# Reshaping a nanobody against the flagellar chaperone FliS

The target, the flagellar secretion chaperone FliS from Alcaligenaceae: MQGFGSFGARAYASVGVETKVTSSNPHALVLMLFDGALDSVQRALVCLEEKDIPGKAKAIVRADRIISEGLRASLDPSTGGQLAERLEALYDYMSRRLVVANAGNDPDALLEVQKLLRELRGAWAEISPTAQAA

The starting nanobody: QVQLQESGGGLVQAGGSLRLSCAASGNISSIPILGWYRQAPGKEREFVAAINREGSTIYADSVKGRFTISRDNAKNTVYLQMNSLKPEDTAVYYCASNFGDYWGQGTQVTVSS

Predicted starting complex, target first:
């Protein structure tokens, strides 16, 4: 995984970790970033149902931080090329949808981001461990 | 809502081993990420290890190869096996969920030279 230099340290900054994490398992780190973002989006949906607007806002900000600072920062253009560019655009789109959801208390925008994160996580989980562990 | 409680800390000589446990009051199978952090006196809290639902793990550089995180969903418990302990591992160790959404109260680990 030599194309992932200081990948782990940058990725974990978005979740309040200041210790450098050597990315001997960058596949697992990216999966955990997807899981963290998904958990935050789910919490925002629950907060909306409960009419907890401050909690919803905090959860959306956390999801956006994980996407914008963790997942986006984990992209390596030297090894990703067009895929990295497409992922960056998709992360940017999800961040914009989170802003819409926050401003309008819009569960549909949250559900859209949730669906995209699930699809991306599933594709990521399938690509790296299957190729190596098979 | 999950409440976390650490145990297993104590005093150990350099080169020794210790196993920390983190018991959860809620169902940890619904928590995607569980992890350990530590804070030495006068220093910032630092990441130690994390494990996801599927058992994939990540470690800080300073502990890789010496520490092992595991989870037992049936017992609602996360473990940190710490081997080859060094004086710089001395810290309060905290169990945390989802990168710090829920924290335990911490358990002291002291490694004497």
């Amino acid at each position: 995984m030599q194309g992932f230099g200081s990948f782990g340290a940058r990725a974990y900054a978005s979740v309040g970790v200041e210790t450098k994490v050597t990315s001997s398992n960058p596949h697992a780190l990216v999966l955990m970033l997807f899981d963290g973002a998904l958990d935050s989006v789910q919490r925002a949906l629950v907060c909306l149902e409960e009419k907890d607007i401050p909690g919803k806002a905090k959860a959306i900000v956390r999801a956006d931080r994980i996407i914008s600072e963790g997942l986006r920062a984990s992209l390596d253009p030297s090894t990703g090329g067009q895929l990295a560019e497409r992922l960056e655009a998709l992360y940017d789109y999800m961040s914009r949808r989170l802003v819409v959801a926050n401003a309008g208390n819009d569960p549909d925008a949250l559900l859209e981001v949730q669906k995209l994160l699930r699809e991306l996580r599933g594709a990521w989980a399938e690509i790296s461990p299957t190729a190596q562990a098979a | 809502q999950v409440q976390l409680q650490e145990s297993g800390g104590g005093l150990v000589q350099a080169g020794g081993s210790l196993r920390l446990s983190c018991a959860a009051s809620g169902n940890i199978s619904s928590i995607p990420i569980l992890g350990w952090y530590r804070q030495a006196p006068g220093k910032e809290r630092e990441f130690v290890a994390a494990i996801n639902r599927e058992g994939s793990t990540i470690y800080a550089d300073s502990v890789k190869g010496r520490f092992t995180i595991s989870r037992d969903n049936a017992k609602n418990t996360v473990y940190l096996q710490m081997n080859s302990l060094k004086p710089e591992d001395t810290a309060v160790y905290y169990c945390a969920s989802n990168f710090g959404d829920y924290w335990g109260q911490g358990t002291q680990v002291t490694v004497s030279s």

The mostly helical site combined a hydrophobic patch around FliS Ala28, Leu29 and Met32 with charged neighbours, including Asp35, Asp39 and Arg62. Every verdict on binding here came from assessing predicted structures, so neither structures nor outcomes were measured.

Numbering is sequential along each chain and follows no antibody scheme. Each round changed the reference, meaning the best nanobody so far.

## Round 1: asparagine 52 to threonine, serine 56 to tryptophan, isoleucine 58 to serine

In CDR2, Asn52 rested against FliS Met32, Ser56 grazed the patch, and Ile58 covered it along with FliS Tyr12. The changes greatly reduced predicted binding. No reliable pose emerged, though losing isoleucine's hydrophobic cover may have contributed.

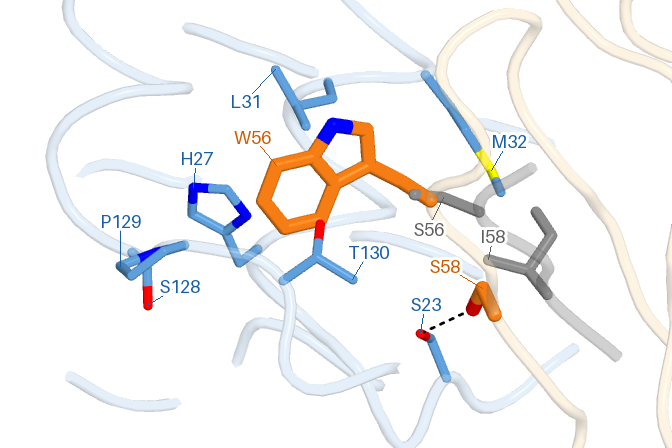
Serine 56 to tryptophan and isoleucine 58 to serine near FliS Leu31 and Met32, with old side chains gray, new ones orange and target residues blue. Dashes in these pictures mark polar contacts in a single prediction; some don't hold up in repeat predictions, and the text doesn't count them.

## Round 2: proline 32 to lysine, asparagines 52 and 98 to serine

Pro32 in CDR1 lay against FliS Asp35 and Asp39, Asn52 against Met32, and Asn98 in CDR3 hydrogen-bonded to Asp39 and Arg62. The variant roughly matched the reference in predicted binding and was not kept. Lys32 formed no salt bridge and Ser52 made little contact, but Ser98 still bonded to FliS Asp39, perhaps helping maintain the interface.

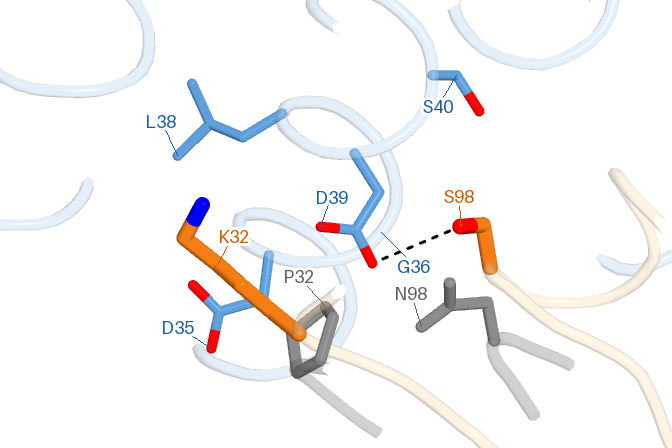
Asparagine 98 to serine and proline 32 to lysine near FliS Asp35 and Asp39.

## Round 3: alanine 50 to isoleucine, isoleucine 51 to valine, asparagine 52 to tryptophan

All three CDR2 residues touched FliS Met32, Ile51 only faintly. Relative to the reference, the variant was predicted to bind far worse. It had no dependable pose; two larger side chains may have crowded the methionine.

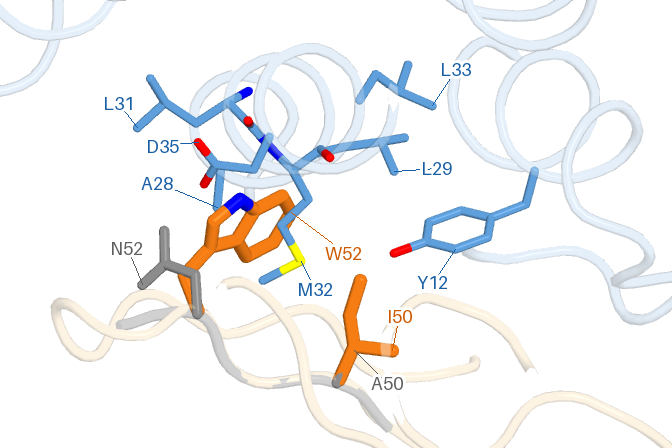
Asparagine 52 to tryptophan and alanine 50 to isoleucine, overlaid on the earlier pose near FliS Met32.

## Round 4: serine 56 to leucine

Ser56 only brushed FliS Ala28 and Met32. Modelled binding was stronger with leucine, and this variant became the reference. Leu56 nestled against FliS Ala28, Leu31 and Met32, probably burying nonpolar surface that the short, polar serine left exposed.

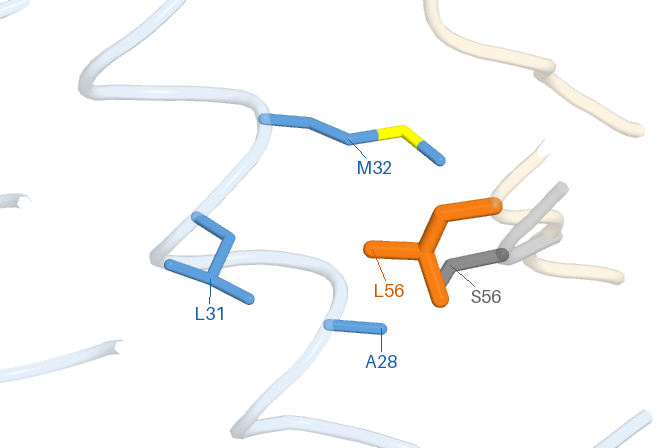
Serine 56 to leucine beside FliS Ala28, Leu31 and Met32.

## Round 5: isoleucine 33 to threonine, asparagine 52 to serine, aspartate 101 to leucine

Ile33 in CDR1 and Asn52 both contacted FliS Met32 and Asp35, while Asp101 in CDR3 formed a salt bridge with FliS Arg62. Interaction was predicted to be disfavoured. The pose shifted, and Leu101 reached FliS Ser40 and Arg43. Thr33 and Ser52 both lost FliS Asp35, possibly outweighing that gain.

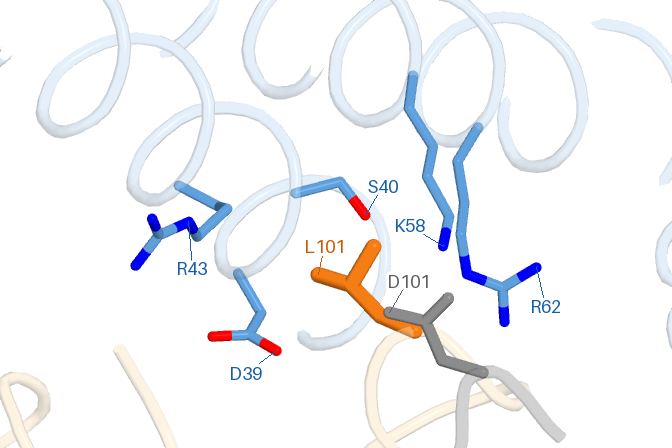
Aspartate 101 to leucine near FliS Ser40, Arg43 and Arg62.

## Round 6: isoleucine 31 to phenylalanine

Ile31 in CDR1 had no consistent contact with FliS. The change had essentially no computed effect and was set aside. Phe31 also stayed clear of the target. The salt bridge from Asp101 to FliS Arg62 disappeared without evident cost.

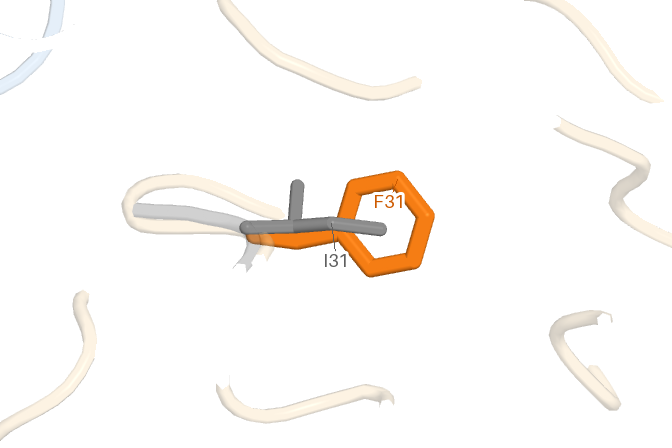
Isoleucine 31 to phenylalanine, with no FliS residue close enough to draw.

## Round 7: aspartate 101 to lysine

Asp101 paired with FliS Arg62 in the reference. Reversing its charge sharply reduced predicted binding. No trustworthy pose remained, but repulsion from FliS Lys58 and Arg62 was a plausible cause.

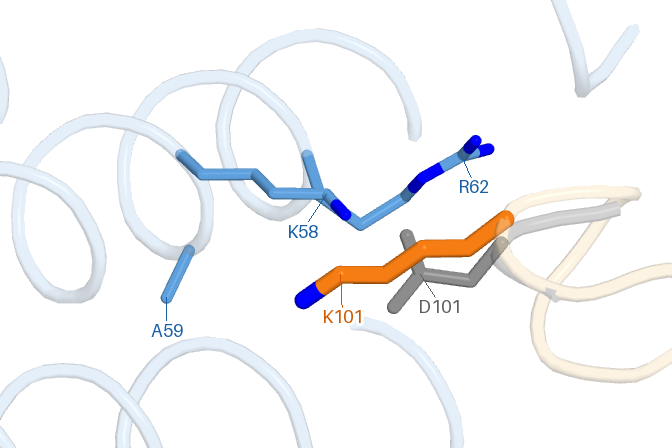
Aspartate 101 to lysine, overlaid on the earlier pose near FliS Lys58 and Arg62.

## Round 8: alanine 50 to glycine, tyrosine 59 to leucine, tyrosine 102 to aspartate

Ala50 skimmed FliS Met32, Tyr59 in CDR2 skimmed Thr22 through Ser24, and Tyr102 in CDR3 skimmed Lys58. The variant underperformed the reference in the predictions. Asp102 found no steady partner, and elsewhere packing on FliS Asp35 and Gly36 was lost. The changed residues' faint contacts did not explain the decline.

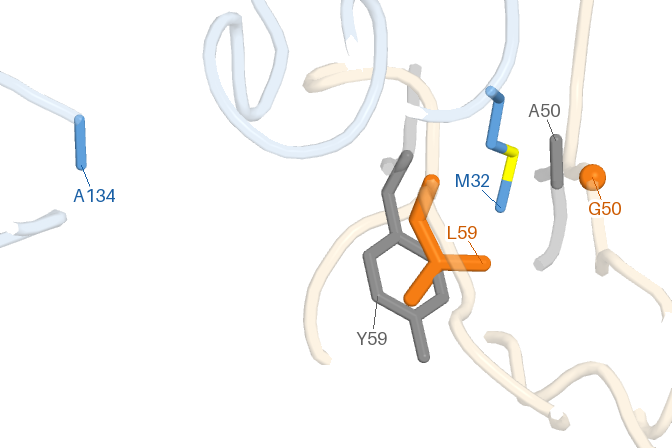
Tyrosine 59 to leucine and alanine 50 to glycine, with FliS Met32 and Ala134.

## Round 9: phenylalanine 99 to tryptophan

Phe99 in CDR3 sat among FliS Val15, Val21, Met32 and Leu33. The variant was predicted to bind better and became the reference. Trp99 traded FliS Val15 for Leu29 and Ile66, hydrogen-bonded to the Met32 backbone, and bonded through its own backbone to Arg62. The larger ring probably filled the hydrophobic space better while supplying a donor that phenylalanine lacks.

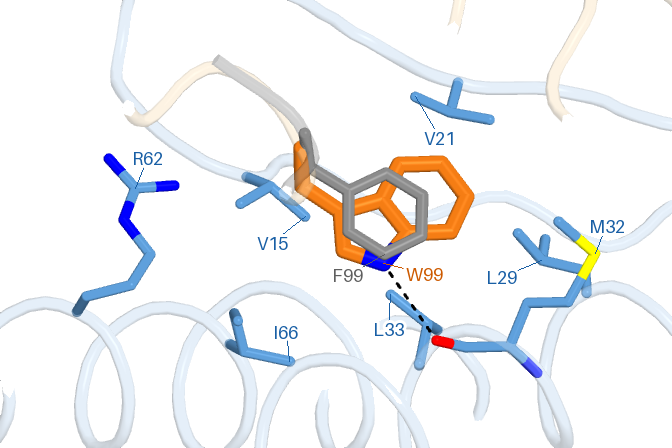
Phenylalanine 99 to tryptophan among FliS Leu29, Met32, Leu33 and Ile66.

## Round 10: leucine 56 to tyrosine, tryptophan 99 to valine, aspartate 101 to glutamate

Leu56 and Trp99 covered the hydrophobic patch, and Asp101 leaned on FliS Arg62. Modelled binding was far weaker than the reference's. The pose was uncertain, though valine was probably too small to replace the tryptophan ring.

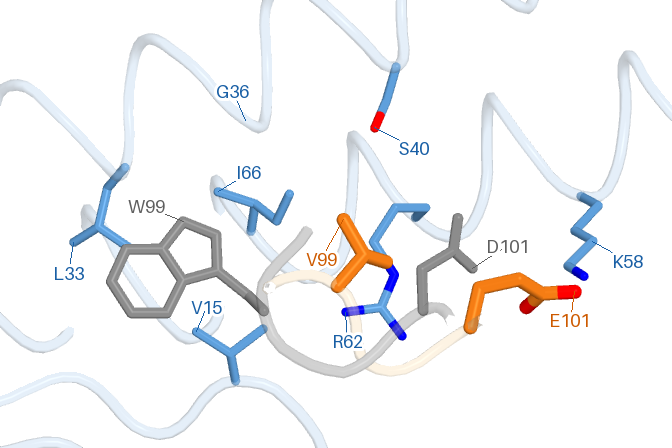
Tryptophan 99 to valine and aspartate 101 to glutamate, overlaid on the earlier pose near FliS Leu33 and Arg62.

## Round 11: leucine 56 to valine, asparagine 98 to threonine, tryptophan 99 to valine

Alongside the packing by Leu56 and Trp99, Asn98 hydrogen-bonded to FliS Gly36, Ser40 and Arg62. Interaction was predicted to be heavily disfavoured. In a shifted pose, Val56 kept only FliS Ala28, Val99 only Arg62, and Thr98 nothing steady. These short, branched side chains apparently lacked the reach or shape to substitute.

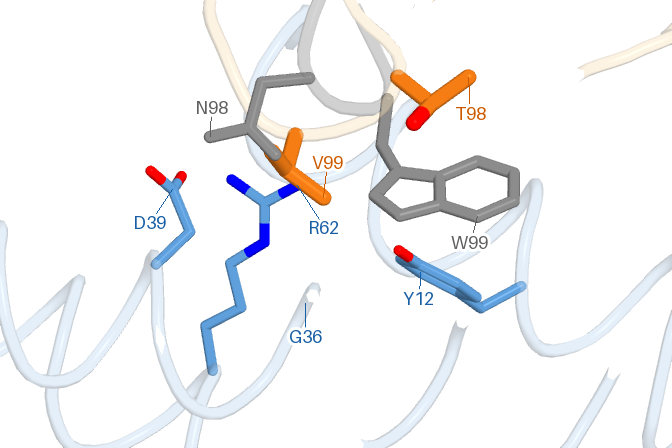
Tryptophan 99 to valine and asparagine 98 to threonine near FliS Gly36 and Arg62, with the old binder overlaid on the new pose.

## Round 12: asparagine 52 to proline, glutamate 54 to glycine, aspartate 101 to serine

Asn52 bonded to FliS Asp35, Glu54 sat near that same acid, and Asp101 touched FliS Arg62. The computed effect was strongly unfavourable. No reliable pose was found. Proline and glycine may have distorted CDR2, overriding any relief of charge repulsion.

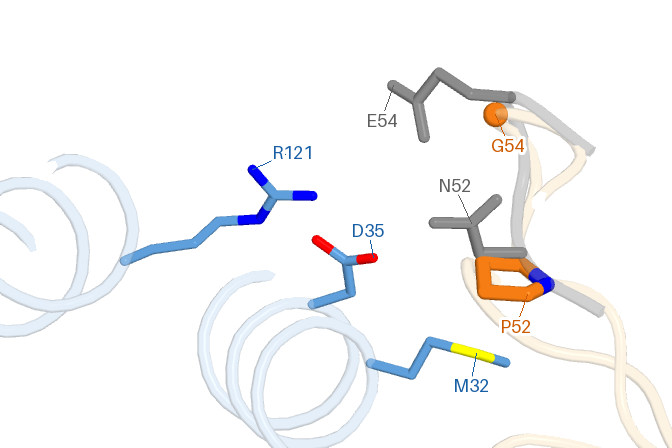
Asparagine 52 to proline and glutamate 54 to glycine, overlaid on the earlier pose near FliS Met32, Asp35 and Arg121.

## Round 13: asparagine 27 to tyrosine, serine 30 to arginine, isoleucine 58 to leucine

In CDR1, Asn27 had no steady partner and Ser30 grazed FliS Asp39; Ile58 lay on the hydrophobic patch. The changes improved predicted binding, and all were carried forward. Leu58 exchanged FliS Ala28 for Ser23 and Asn25, while Tyr27 and Arg30 added no contacts. Leucine's shape may have helped, but its effect was not isolated.

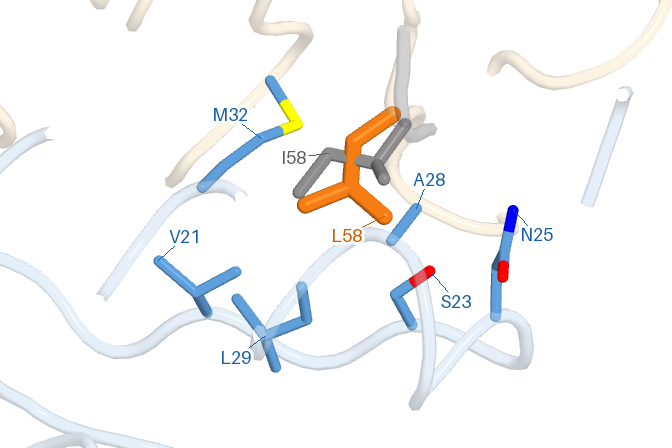
Isoleucine 58 to leucine near FliS Ser23, Asn25, Leu29 and Met32.

## Round 14: tryptophan 99 to arginine

Trp99 was surrounded by nonpolar FliS residues, including Val21, Leu29, Met32 and Leu33. The variant fell far short of the reference in predicted binding. The pose moved, and Arg99 formed a salt bridge with FliS Asp39, apparently poor compensation for abandoning the hydrophobic surface.

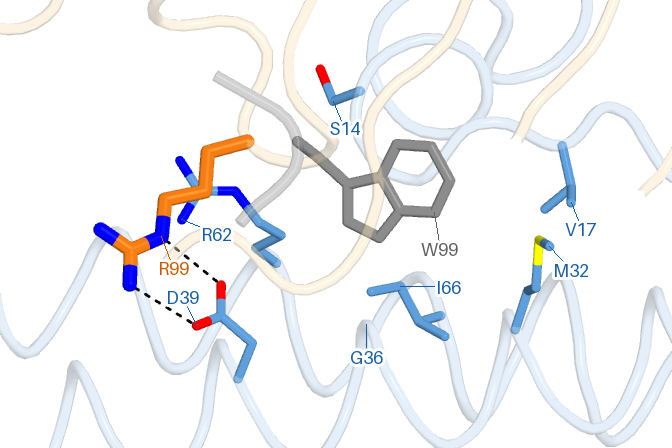
Tryptophan 99 to arginine, with FliS Met32, Asp39 and Ile66.

## Round 15: proline 32 to serine, glycine 100 to arginine, aspartate 101 to serine

Pro32 touched FliS Asp35 and Asp39. The Gly100 backbone bonded to FliS Arg62, and Asp101 paired with both Lys58 and Arg62. The variant was predicted to bind far worse. In a shifted pose, Ser32 bonded to FliS Asp39 and Arg100 to Gly16, and both salt bridges vanished. A more positive CDR3 probably suited this basic region poorly.

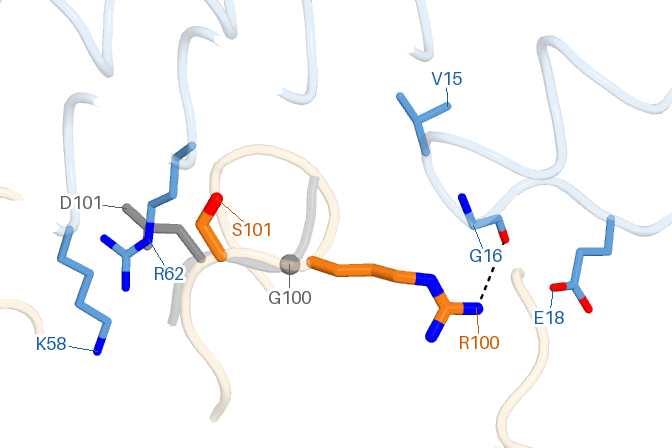
Aspartate 101 to serine and glycine 100 to arginine near FliS Gly16, Lys58 and Arg62.

## Round 16: isoleucine 31 to phenylalanine, proline 32 to serine, leucine 34 to methionine

Of these CDR1 residues, only Pro32 consistently touched FliS, at Asp35 and Asp39. Modelled binding was stronger, making this the reference. Phe31 now lay against FliS Leu38, Asp39 and Gln42, while Tyr27 reached Arg43 and Val46. Ser32 made little contact and Met34 had no steady partner. Since phenylalanine alone had been neutral earlier, removing proline may have let the loop resettle, although Met34 or previously kept changes could also have mattered.

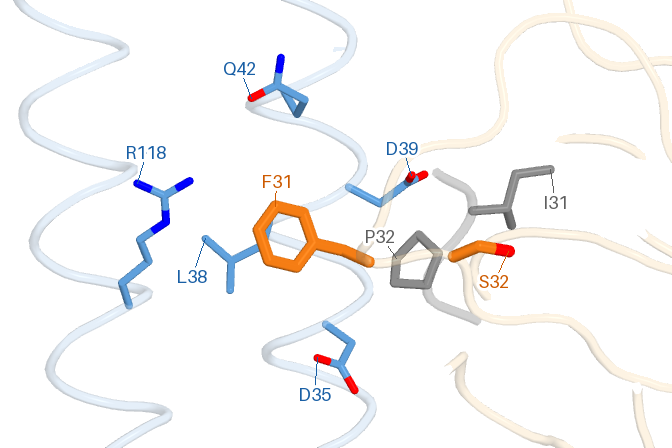
Isoleucine 31 to phenylalanine and proline 32 to serine near FliS Leu38, Asp39 and Gln42, with the old binder overlaid on the new pose.

## Round 17: tyrosine 27 to tryptophan, isoleucine 51 to tyrosine, aspartate 101 to serine

Tyr27 contacted FliS Arg43 and Val46, Ile51 brushed Met32, and Asp101 paired with Lys58. Interaction was predicted to be disfavoured. Trp27 lost FliS Val46, Tyr51 gained nothing, and Ser101 replaced the salt bridge with hydrogen bonds. Phe31 also slipped off FliS Leu38 and Gln42, so both packing and charge may have contributed.

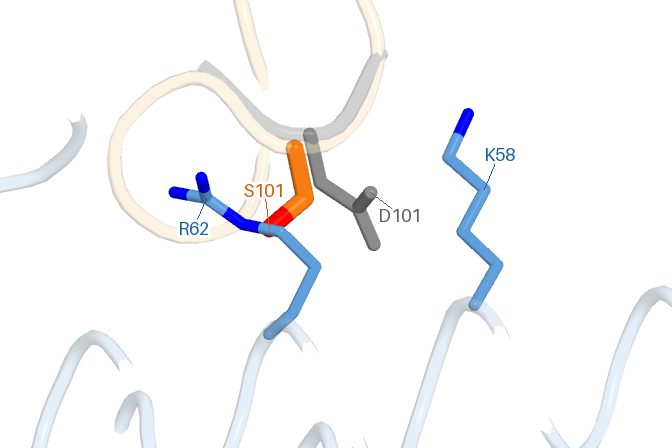
Aspartate 101 to serine beside FliS Lys58 and Arg62.

## The final design and what FliS wants

The round 16 design was the best, with far better predicted binding than the start and a confidently modelled interface. It carried Tyr27, Arg30, Phe31, Ser32, Met34, Leu56, Leu58 and Trp99.

Its sequence: QVQLQESGGGLVQAGGSLRLSCAASGYISRFSIMGWYRQAPGKEREFVAAINREGLTLYADSVKGRFTISRDNAKNTVYLQMNSLKPEDTAVYYCASNWGDYWGQGTQVTVSS

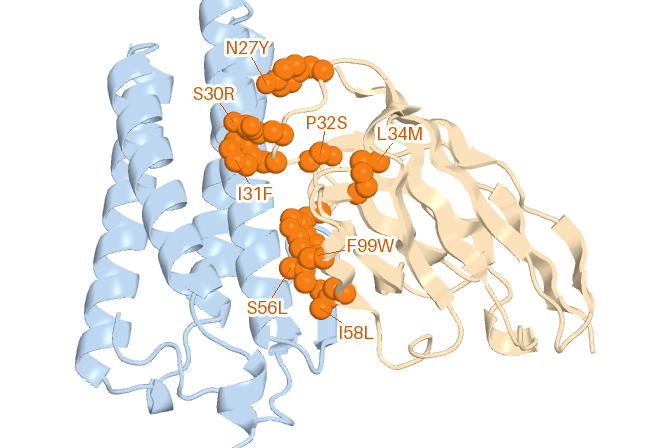
The final complex, with FliS pale blue, the nanobody pale orange and side chains that differ from the start as orange spheres.

The predictions favoured hydrophobic cover around FliS Met32, most clearly tryptophan at binder position 99 and leucine at 56. Leucine at 58 and aromatic rings at 27 and 31 gained support only in combinations. Around that core, the favoured design kept Asn52 bonded to FliS Asp35, Asn98 bonded to FliS Asp39 and Ser40, and Asp101 facing FliS Lys58 and Arg62.

The predictions argued most directly against positive charge at binder positions 99 and 101, and every variant that replaced Asp101 fared worse. Combined changes also cautioned, less conclusively, against shrinking 99, putting a small polar residue at 58, or placing bulky side chains or proline at 52.